User: The target is large ribosomal subunit protein uL6.

Target sequence: MSRVAKKPVSLPKGVELNVQPELISVKGPKGTLTLQKPVGVEIAIDGDVATLSANDPSQIAITGTVRAILANMIKGVSEGFERKLELVGVGYRAAMQGKDLSLALGFSHPLVFVAPEGITLSTPTQTEILVQGADKQRVGEVAAKIRGFRPPEPYKGKGVKYAGEVIIRKEAKKA

Starting minibinder sequence: GEEEAFNREAGLLNVRARADGSPRSRELLEMLIAVIRAAQSGGMDVRVARRIVRRILRAFEAQ

This is the structural model for those sequences.
């Protein structure tokens, strides 16, 4: 019997939620995601709403975590997640090579980043990279890896940055 | 280090193979992309990946 119910999660049209004793599966237009279901977390589906509840007070926190993850999974397979990167620096460019990414970042050589499974890369302009996928964590990890090739330097902010990232410029390097 | 050298070697070979454009070079490019994918995912040791890239380079240069 459920003792504490969390705020319900909406199921958009086209999203299918399948709940098994130890596995949660969410299928939608943008893919399928799964999550191991902890013991003591109950999930009830009523129409286009899923309600998670803890069987015991000791499982309230984990039930809230599962609800948050599930909400992200639902959004991911329906709308998708995205992260935008910007290239700052003269001659820094990004271009698509098939599904993969070719980068000119001021090295003596170009870089090739191969799109991981479940990730779609695109270059809206030669100085912008868009990372899209159903898995929010994967999108973030891929964006961070691309940024890591040449992170913004602290003086002019040259490098690969997240869109909207504020680069705090340092006038004095030495303490 | 090993990762920086891999990125350099793979990146340069990628440009050369794409510029060549022959059916053999396209095959070698497919192999290169697979090696890059394996190294990026952590499924292949970067030292092993570099050795394979060198073998692909030799095959490219032998044509």
């Amino acid at each position: 019997m459920s003792r504490v119910a969390k705020k319900p999660v909406s199921l958009p049209k086209g999203v299918e939620l399948n709940v098994q004793p130890e596995l949660i599966s969410v299928k939608g237009p943008k893919g399928t995601l799964t999550l191991q279901k902890p013991v003591g977390v109950e999930i009830a589906i009523d129409g286009d709403v899923a309600t998670l509840s803890a069987n015991d007070p000791s499982q309230i926190a984990i039930t809230g975590t599962v609800r948050a993850i599930l909400a992200n999974m639902i959004k991911g397979v329906s709308e998708g997640f995205e992260r935008k990167l910007e290239l700052v620096g003269v001659g820094y460019r990004a271009a698509m090579q098939g599904k993969d990414l070719s980068l000119a970042l001021g090295f003596s050589h170009p870089l090739v980043f191969v799109a991981p499974e479940g990730i779609t890369l695109s270059t809206p302009t030669q100085t912008e990279i868009l990372v899209q996928g159903a898995d929010k964590q994967r999108v973030g990890e891929v964006a961070a890896k691309i940024r890591g090739f040449r992170p913004p330097e602290p003086y002019k902010g040259k490098g690969v940055k997240y869109a909207g990232e504020v680069i705090i410029r340092k006038e004095a390097k030495k303490a | 280090g090993e990762e920086e050298a891999f990125n350099r070697e793979a990146g340069l070979l990628n440009v050369r193979a794409r510029a060549d454009g022959s059916p053999r070079s396209r095959e070698l490019l497919e192999m290169l992309i697979a090696v890059i994918r394996a190294a990026q995912s952590g499924g292949m040791d970067v030292r092993v990946a570099r050795r394979i890239v060198r073998r692909i380079l030799r095959a490219f240069e032998a044509q």

Expert: All structures and binding outcomes here are computed predictions, and none has been measured in an experiment.

User: What does N7M+R8L+R37Y do to the binder?

Expert: In the starting design, our first template, Asn7, Arg8 and Arg37 rest against the target's Leu111, His109 and Val114, respectively. The mutant is predicted to bind worse. It has no reliable placement on the target, so contacts cannot show which substitution is responsible.

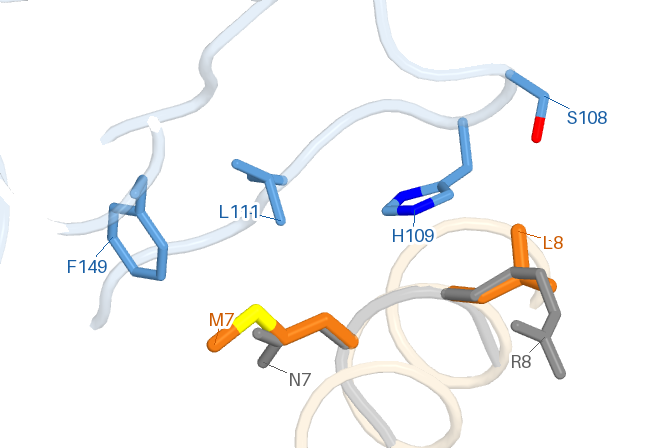
N7M+R8L is overlaid on the template's pose near target His109, Leu111 and Phe149, with old side chains gray, new ones orange and target residues blue. Each close-up shows one of several predicted models, with close polar atoms joined by dashes; only those that persist from model to model count as bonds in the text.

User: And L12P+V15L+Q40L?

Expert: Binder Leu12 touches target His109, and Val15 touches target Pro110. Gln40 lies against target Phe113 and Val114, with hydrogen bonds to the Val114 backbone and Lys145. Predicted affinity falls, and the binding position becomes uncertain. Proline may disrupt the binder's first helix, though its effect is not isolated.

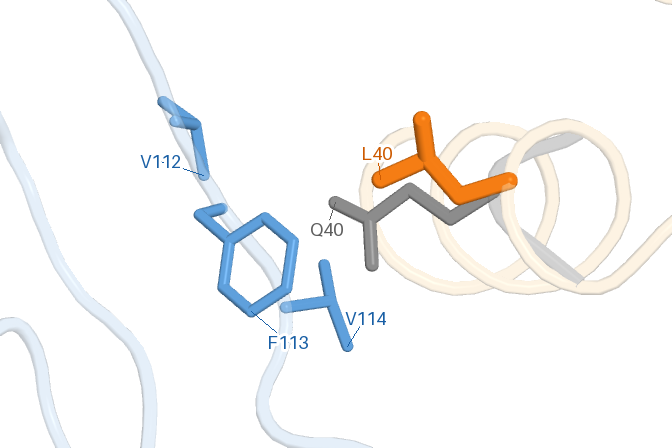
Q40L is overlaid on the template's pose beside target Val112, Phe113 and Val114.

User: What about N14Y?

Expert: Asn14, in the binder's first helix, hydrogen bonds to target Gln97 and touches Val112. This mutant is predicted to bind far better and becomes the template. Tyr14 lies against target Gln97, Asp100 and Val112, hydrogen bonding to Asp100 and the Gln97 backbone. Its broad ring and polar tip probably suit this mixed surface, outweighing a lost contact between binder Ile36 and target Val112.

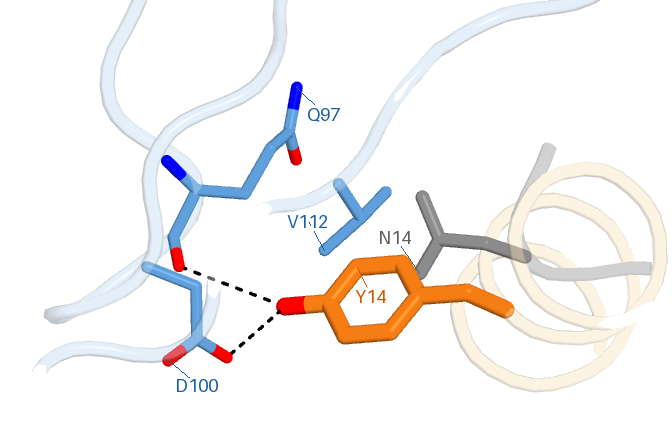
N14Y is shown with target Gln97, Asp100 and Val112.

User: How does Y14L compare?

Expert: It removes the ring and hydroxyl that meet target Gln97, Asp100 and Val112. Predicted affinity falls sharply, so Tyr14 stays. No dependable complex emerges, but the result suggests that a shorter, purely hydrophobic side chain is not enough here.

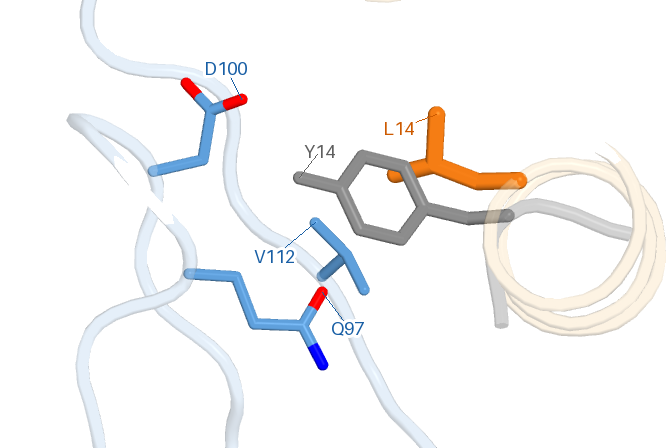
Y14L appears beside target Gln97, Asp100 and Val112.

User: What happens with G11A+L12R+I36L?

Expert: The template's Gly11 grazes target Pro110 and Val112, Leu12 meets target His109 and Pro110, and Ile36 meets target Val114. The combination is predicted to be very damaging. The binder cannot be placed with confidence. There may be little room for a side chain at position 11, but either of the other substitutions could be the cause.

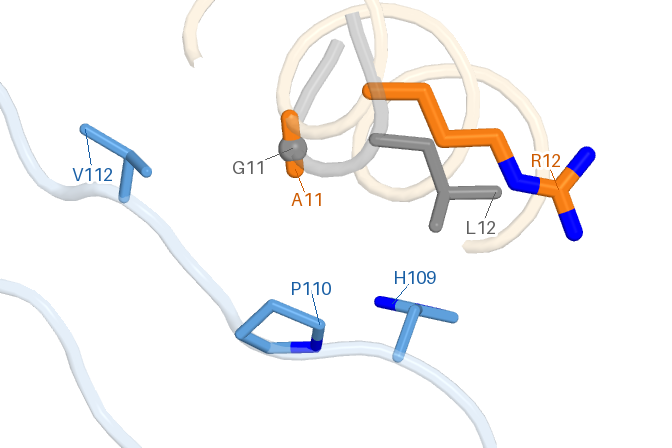
G11A+L12R is shown with target His109, Pro110 and Val112.

User: And E4N+N7I+Q40Y?

Expert: Binder Glu4 only skims target Phe107 and His109, Asn7 contacts target Leu111, and Gln40 engages target Phe113, Val114 and Lys145. This mutant is predicted to bind much worse. Without a trustworthy arrangement of the two chains, the loss cannot be traced to any one position.

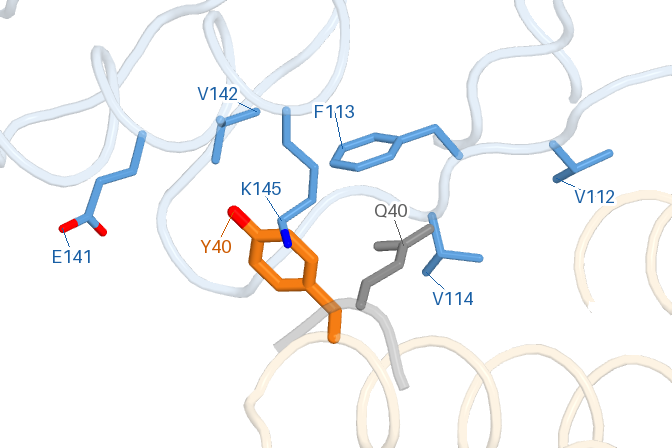
Q40Y is superimposed on the template's pose near target Phe113, Val114 and Lys145.

User: What does E4L do alone?

Expert: It replaces the binder glutamate that lightly brushes target Phe107 and His109. Predicted affinity falls steeply, leaving no convincing pose. Such faint contacts do not explain the result. Position 4 is evidently sensitive, so E4N may have contributed to the previous loss.

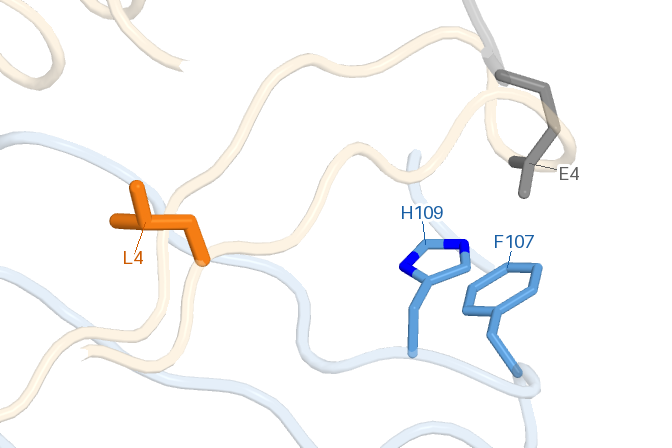
E4L is overlaid on the template's pose beside target Phe107 and His109.

User: How about L12E+S25A+I33R?

Expert: Binder Leu12 sits against target His109 and Pro110, Ser25 has no consistent partner, and Ile33 touches target Val114. Predicted affinity rises greatly, and all three substitutions enter the template. Arg33 keeps the Val114 contact and adds a salt bridge to target Asp100, while binder Arg37 now reaches target Pro116. Glu12 keeps leucine's partners, and Ala25 still has none. The new charge pair is a plausible reason, although no mutant tests it alone.

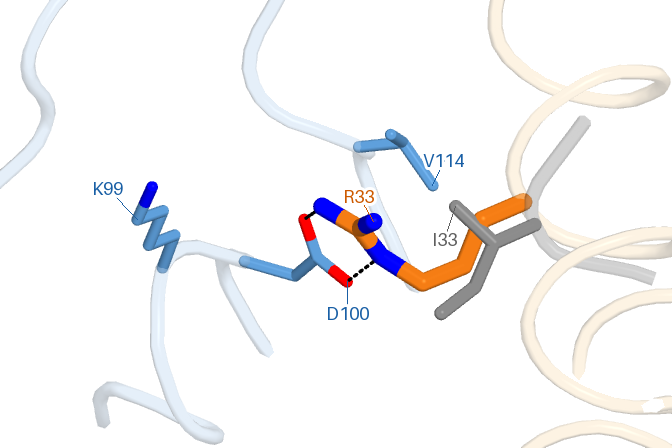
I33R is shown with target Lys99, Asp100 and Val114.

User: What comes of G11M+I36L+Q40V?

Expert: Binder Gly11 lies just within reach of target Pro110 and Val112. Ile36 and Gln40 share target Val114, with Gln40 also meeting target Phe113 and Lys145. The set is predicted to be severely damaging, and its pose is unresolved. Crowding at position 11 is again possible, but both mutants that replace Gly11 also carry I36L.

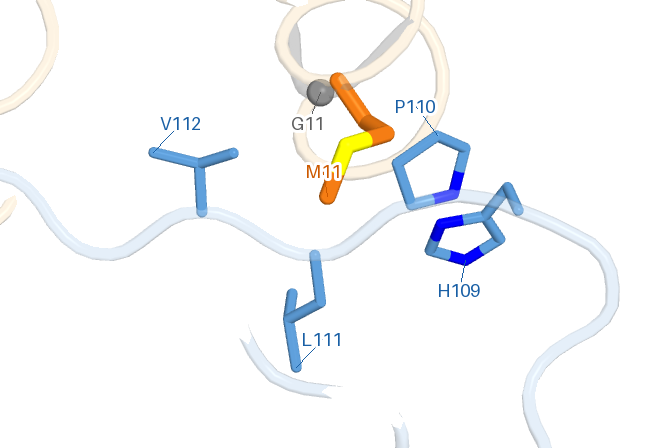
G11M is superimposed on the template's pose near target Pro110, Leu111 and Val112.

User: And N7M+R8N+I36L?

Expert: The original binder residues touch target Leu111, His109 and Val114, in that order. The mutant is predicted to bind far worse. Met7 moves to target Phe149, Asn8 makes only glancing contacts, and Leu36 stays on target Val114. The whole binder shifts, separating its Glu12 from target Pro110 and costing Gln40 its packing against target Val114 and its hydrogen bond to Lys145. Together, the substitutions seem to unseat both helices.

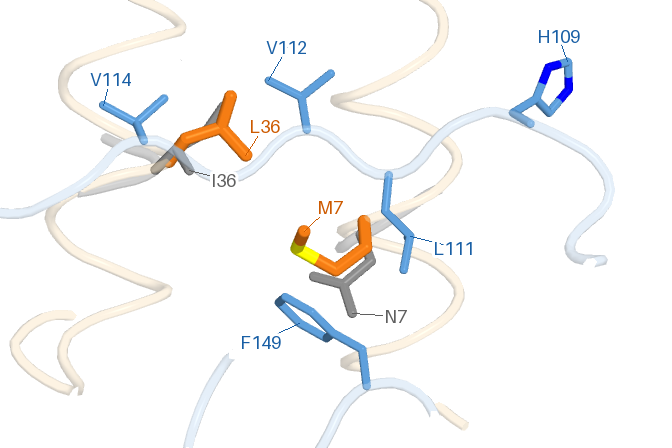
N7M+I36L is shown with target His109, Leu111, Val114 and Phe149.

User: What about V15M?

Expert: Binder Val15 rests on target Pro110. Methionine is predicted to be tolerated, with about the same affinity, so the template keeps valine. Met15 reaches target Gln97 and Val112 as well as Pro110, but the extra contact brings no apparent benefit.

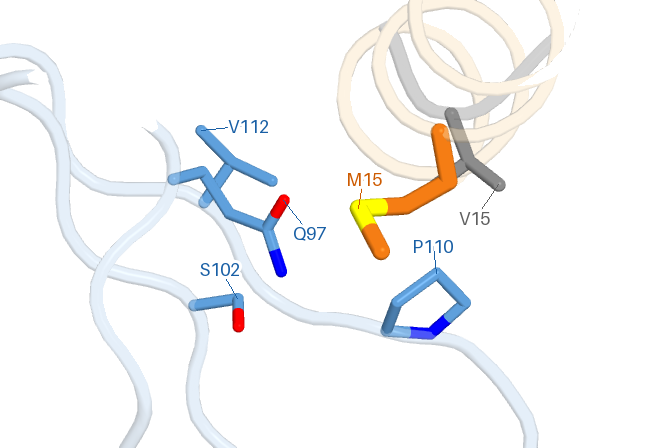
V15M appears with target Gln97, Ser102, Pro110 and Val112.

User: And V15T?

Expert: This swaps the valine on target Pro110 for a polar residue of similar shape. Predicted affinity is essentially unchanged, and valine again stays. Thr15 hardly reaches Pro110, and packing is lost between binder Glu12 and target Pro110 and between binder Gln40 and target Val114. With neither more nor less contact making a difference, position 15 appears permissive.

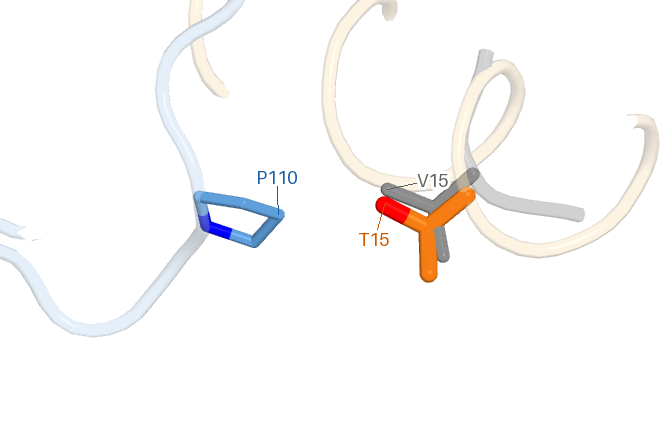
V15T is shown beside target Pro110.

User: How does N7M+R8D+V15T fare?

Expert: In the template, these positions contact target Leu111, His109 and Pro110, respectively. There is a large fall in predicted affinity. Met7 again turns to target Phe149, Asp8 hydrogen bonds to target His109, and Thr15 has no lasting contact. Binder Glu12 and Arg37 also lose target Pro110 and Pro116. Since V15T alone is tolerated, positions 7 and 8 are the likelier source.

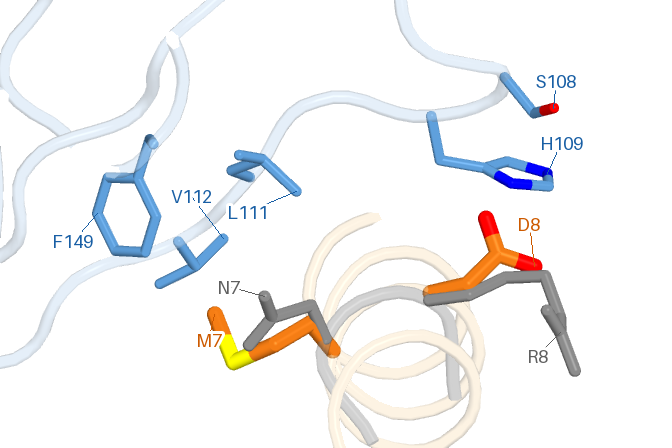
N7M+R8D is shown with target His109, Leu111 and Phe149.

User: What does R8P+Y14F+Q40R do?

Expert: Binder Arg8 leans on target His109, Tyr14 hydrogen bonds to target Gln97 and Asp100, and Gln40 meets target Phe113, Val114 and Lys145. This mutant is predicted to bind much worse. No clear pose results, so the reasons are conjecture: proline may distort the helix, phenylalanine lacks the bonding hydroxyl, and arginine may be repelled by target Lys145.

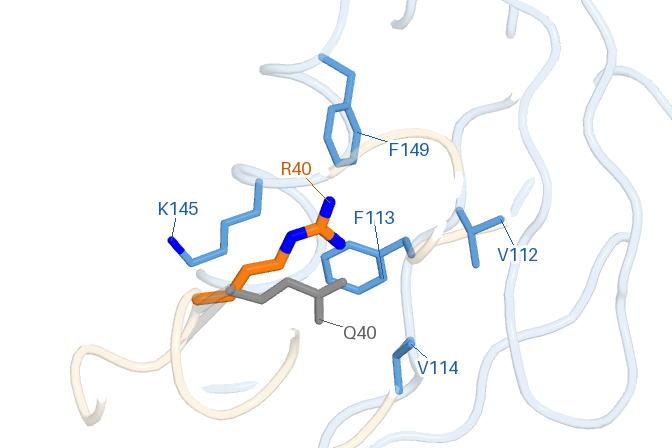
Q40R is overlaid on the template's pose near target Phe113, Lys145 and Phe149.

User: And E12L+Q40Y+G42E?

Expert: Binder Glu12 touches target His109 and Pro110. Gln40 contacts target Phe113 and hydrogen bonds with Val114 and Lys145, while Gly42, in a binder loop, has no regular partner. The combination is predicted to be advantageous and becomes the template.

Tyr40 gives up those hydrogen bonds and settles against target Phe113, Lys145 and Phe149. The restored Leu12 touches target His109, Glu42 makes no stable contact, and binder Ser41 gains target Pro116. An aromatic ring plausibly suits two phenylalanines and a lysine's hydrocarbon stem, though the credit cannot be divided. Q40Y also appears in the damaging E4N+N7I+Q40Y, so the accompanying substitutions or the template probably matter.

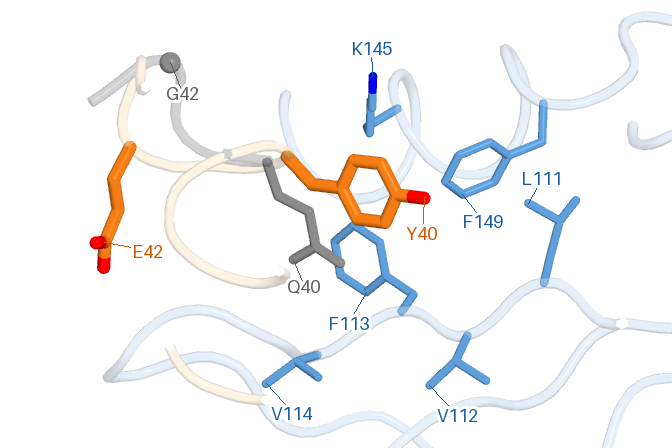
Q40Y+G42E is shown with target Phe113, Val114, Lys145 and Phe149.

User: What about Y14F+R18E+I36V?

Expert: Binder Tyr14 hydrogen bonds to target Asp100, Arg18 does so to target Gln97, and Ile36 touches target Val114. Predicted affinity falls a long way, and the template stands. Phe14 still contacts target Asp100 and Val112 but lacks the hydrogen bond, and Glu18 brings a negative charge near that same aspartate. Val36 keeps target Val114, while binder Arg37 loses a hydrogen bond to the target's Ala115 backbone. A poorer chemical match around Asp100 is a likely cause.

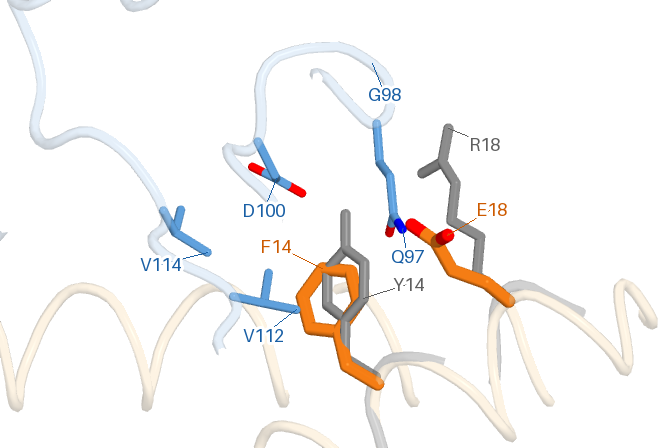
Y14F+R18E is shown with target Gln97, Asp100 and Val112.

User: Which design is best overall?

Expert: It carries N14Y+S25A+I33R+Q40Y+G42E and is predicted to bind far better than the start, with a confidently modelled interface.

Its sequence: GEEEAFNREAGLLYVRARADGSPRARELLEMLRAVIRAAYSEGMDVRVARRIVRRILRAFEAQ

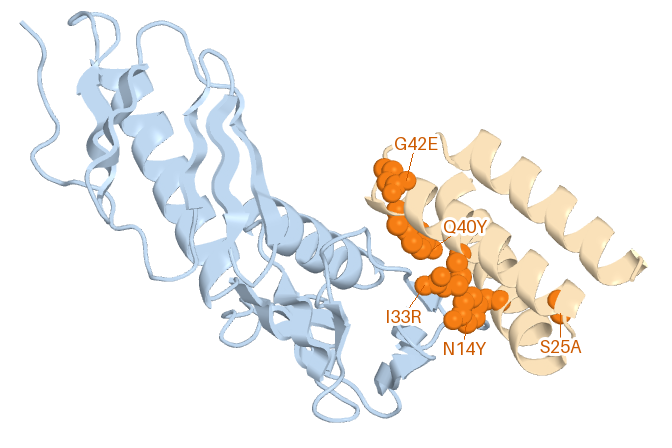
The whole complex shows the target in pale blue and the binder in pale orange, with side chains that differ from the start as orange spheres.

User: What does this target want from a binder?

Expert: The predictions favor polar partners for target Gln97 and Asp100, combined with packing along the strand around Val112. The clearest preference is tyrosine at binder position 14, offering both a ring and a hydroxyl. Nearby, binder Arg33 pairs with target Asp100, and Arg18 hydrogen bonds to target Gln97. Further along the second helix, Ile36 and Arg37 cover target Val114, and aromatic Tyr40 meets target Phe113 and Phe149. Except for Tyr14, support for these comes from combined substitutions.

The predictions also favor keeping the binder's Glu4 and, less certainly, Asn7, Arg8 and the small Gly11. Position 12 can hold leucine or glutamate, and position 15 accepts valine, methionine or threonine. They argue against leucine at position 4 or 14 and, more tentatively, against proline in the first helix or a negative charge beside target Asp100.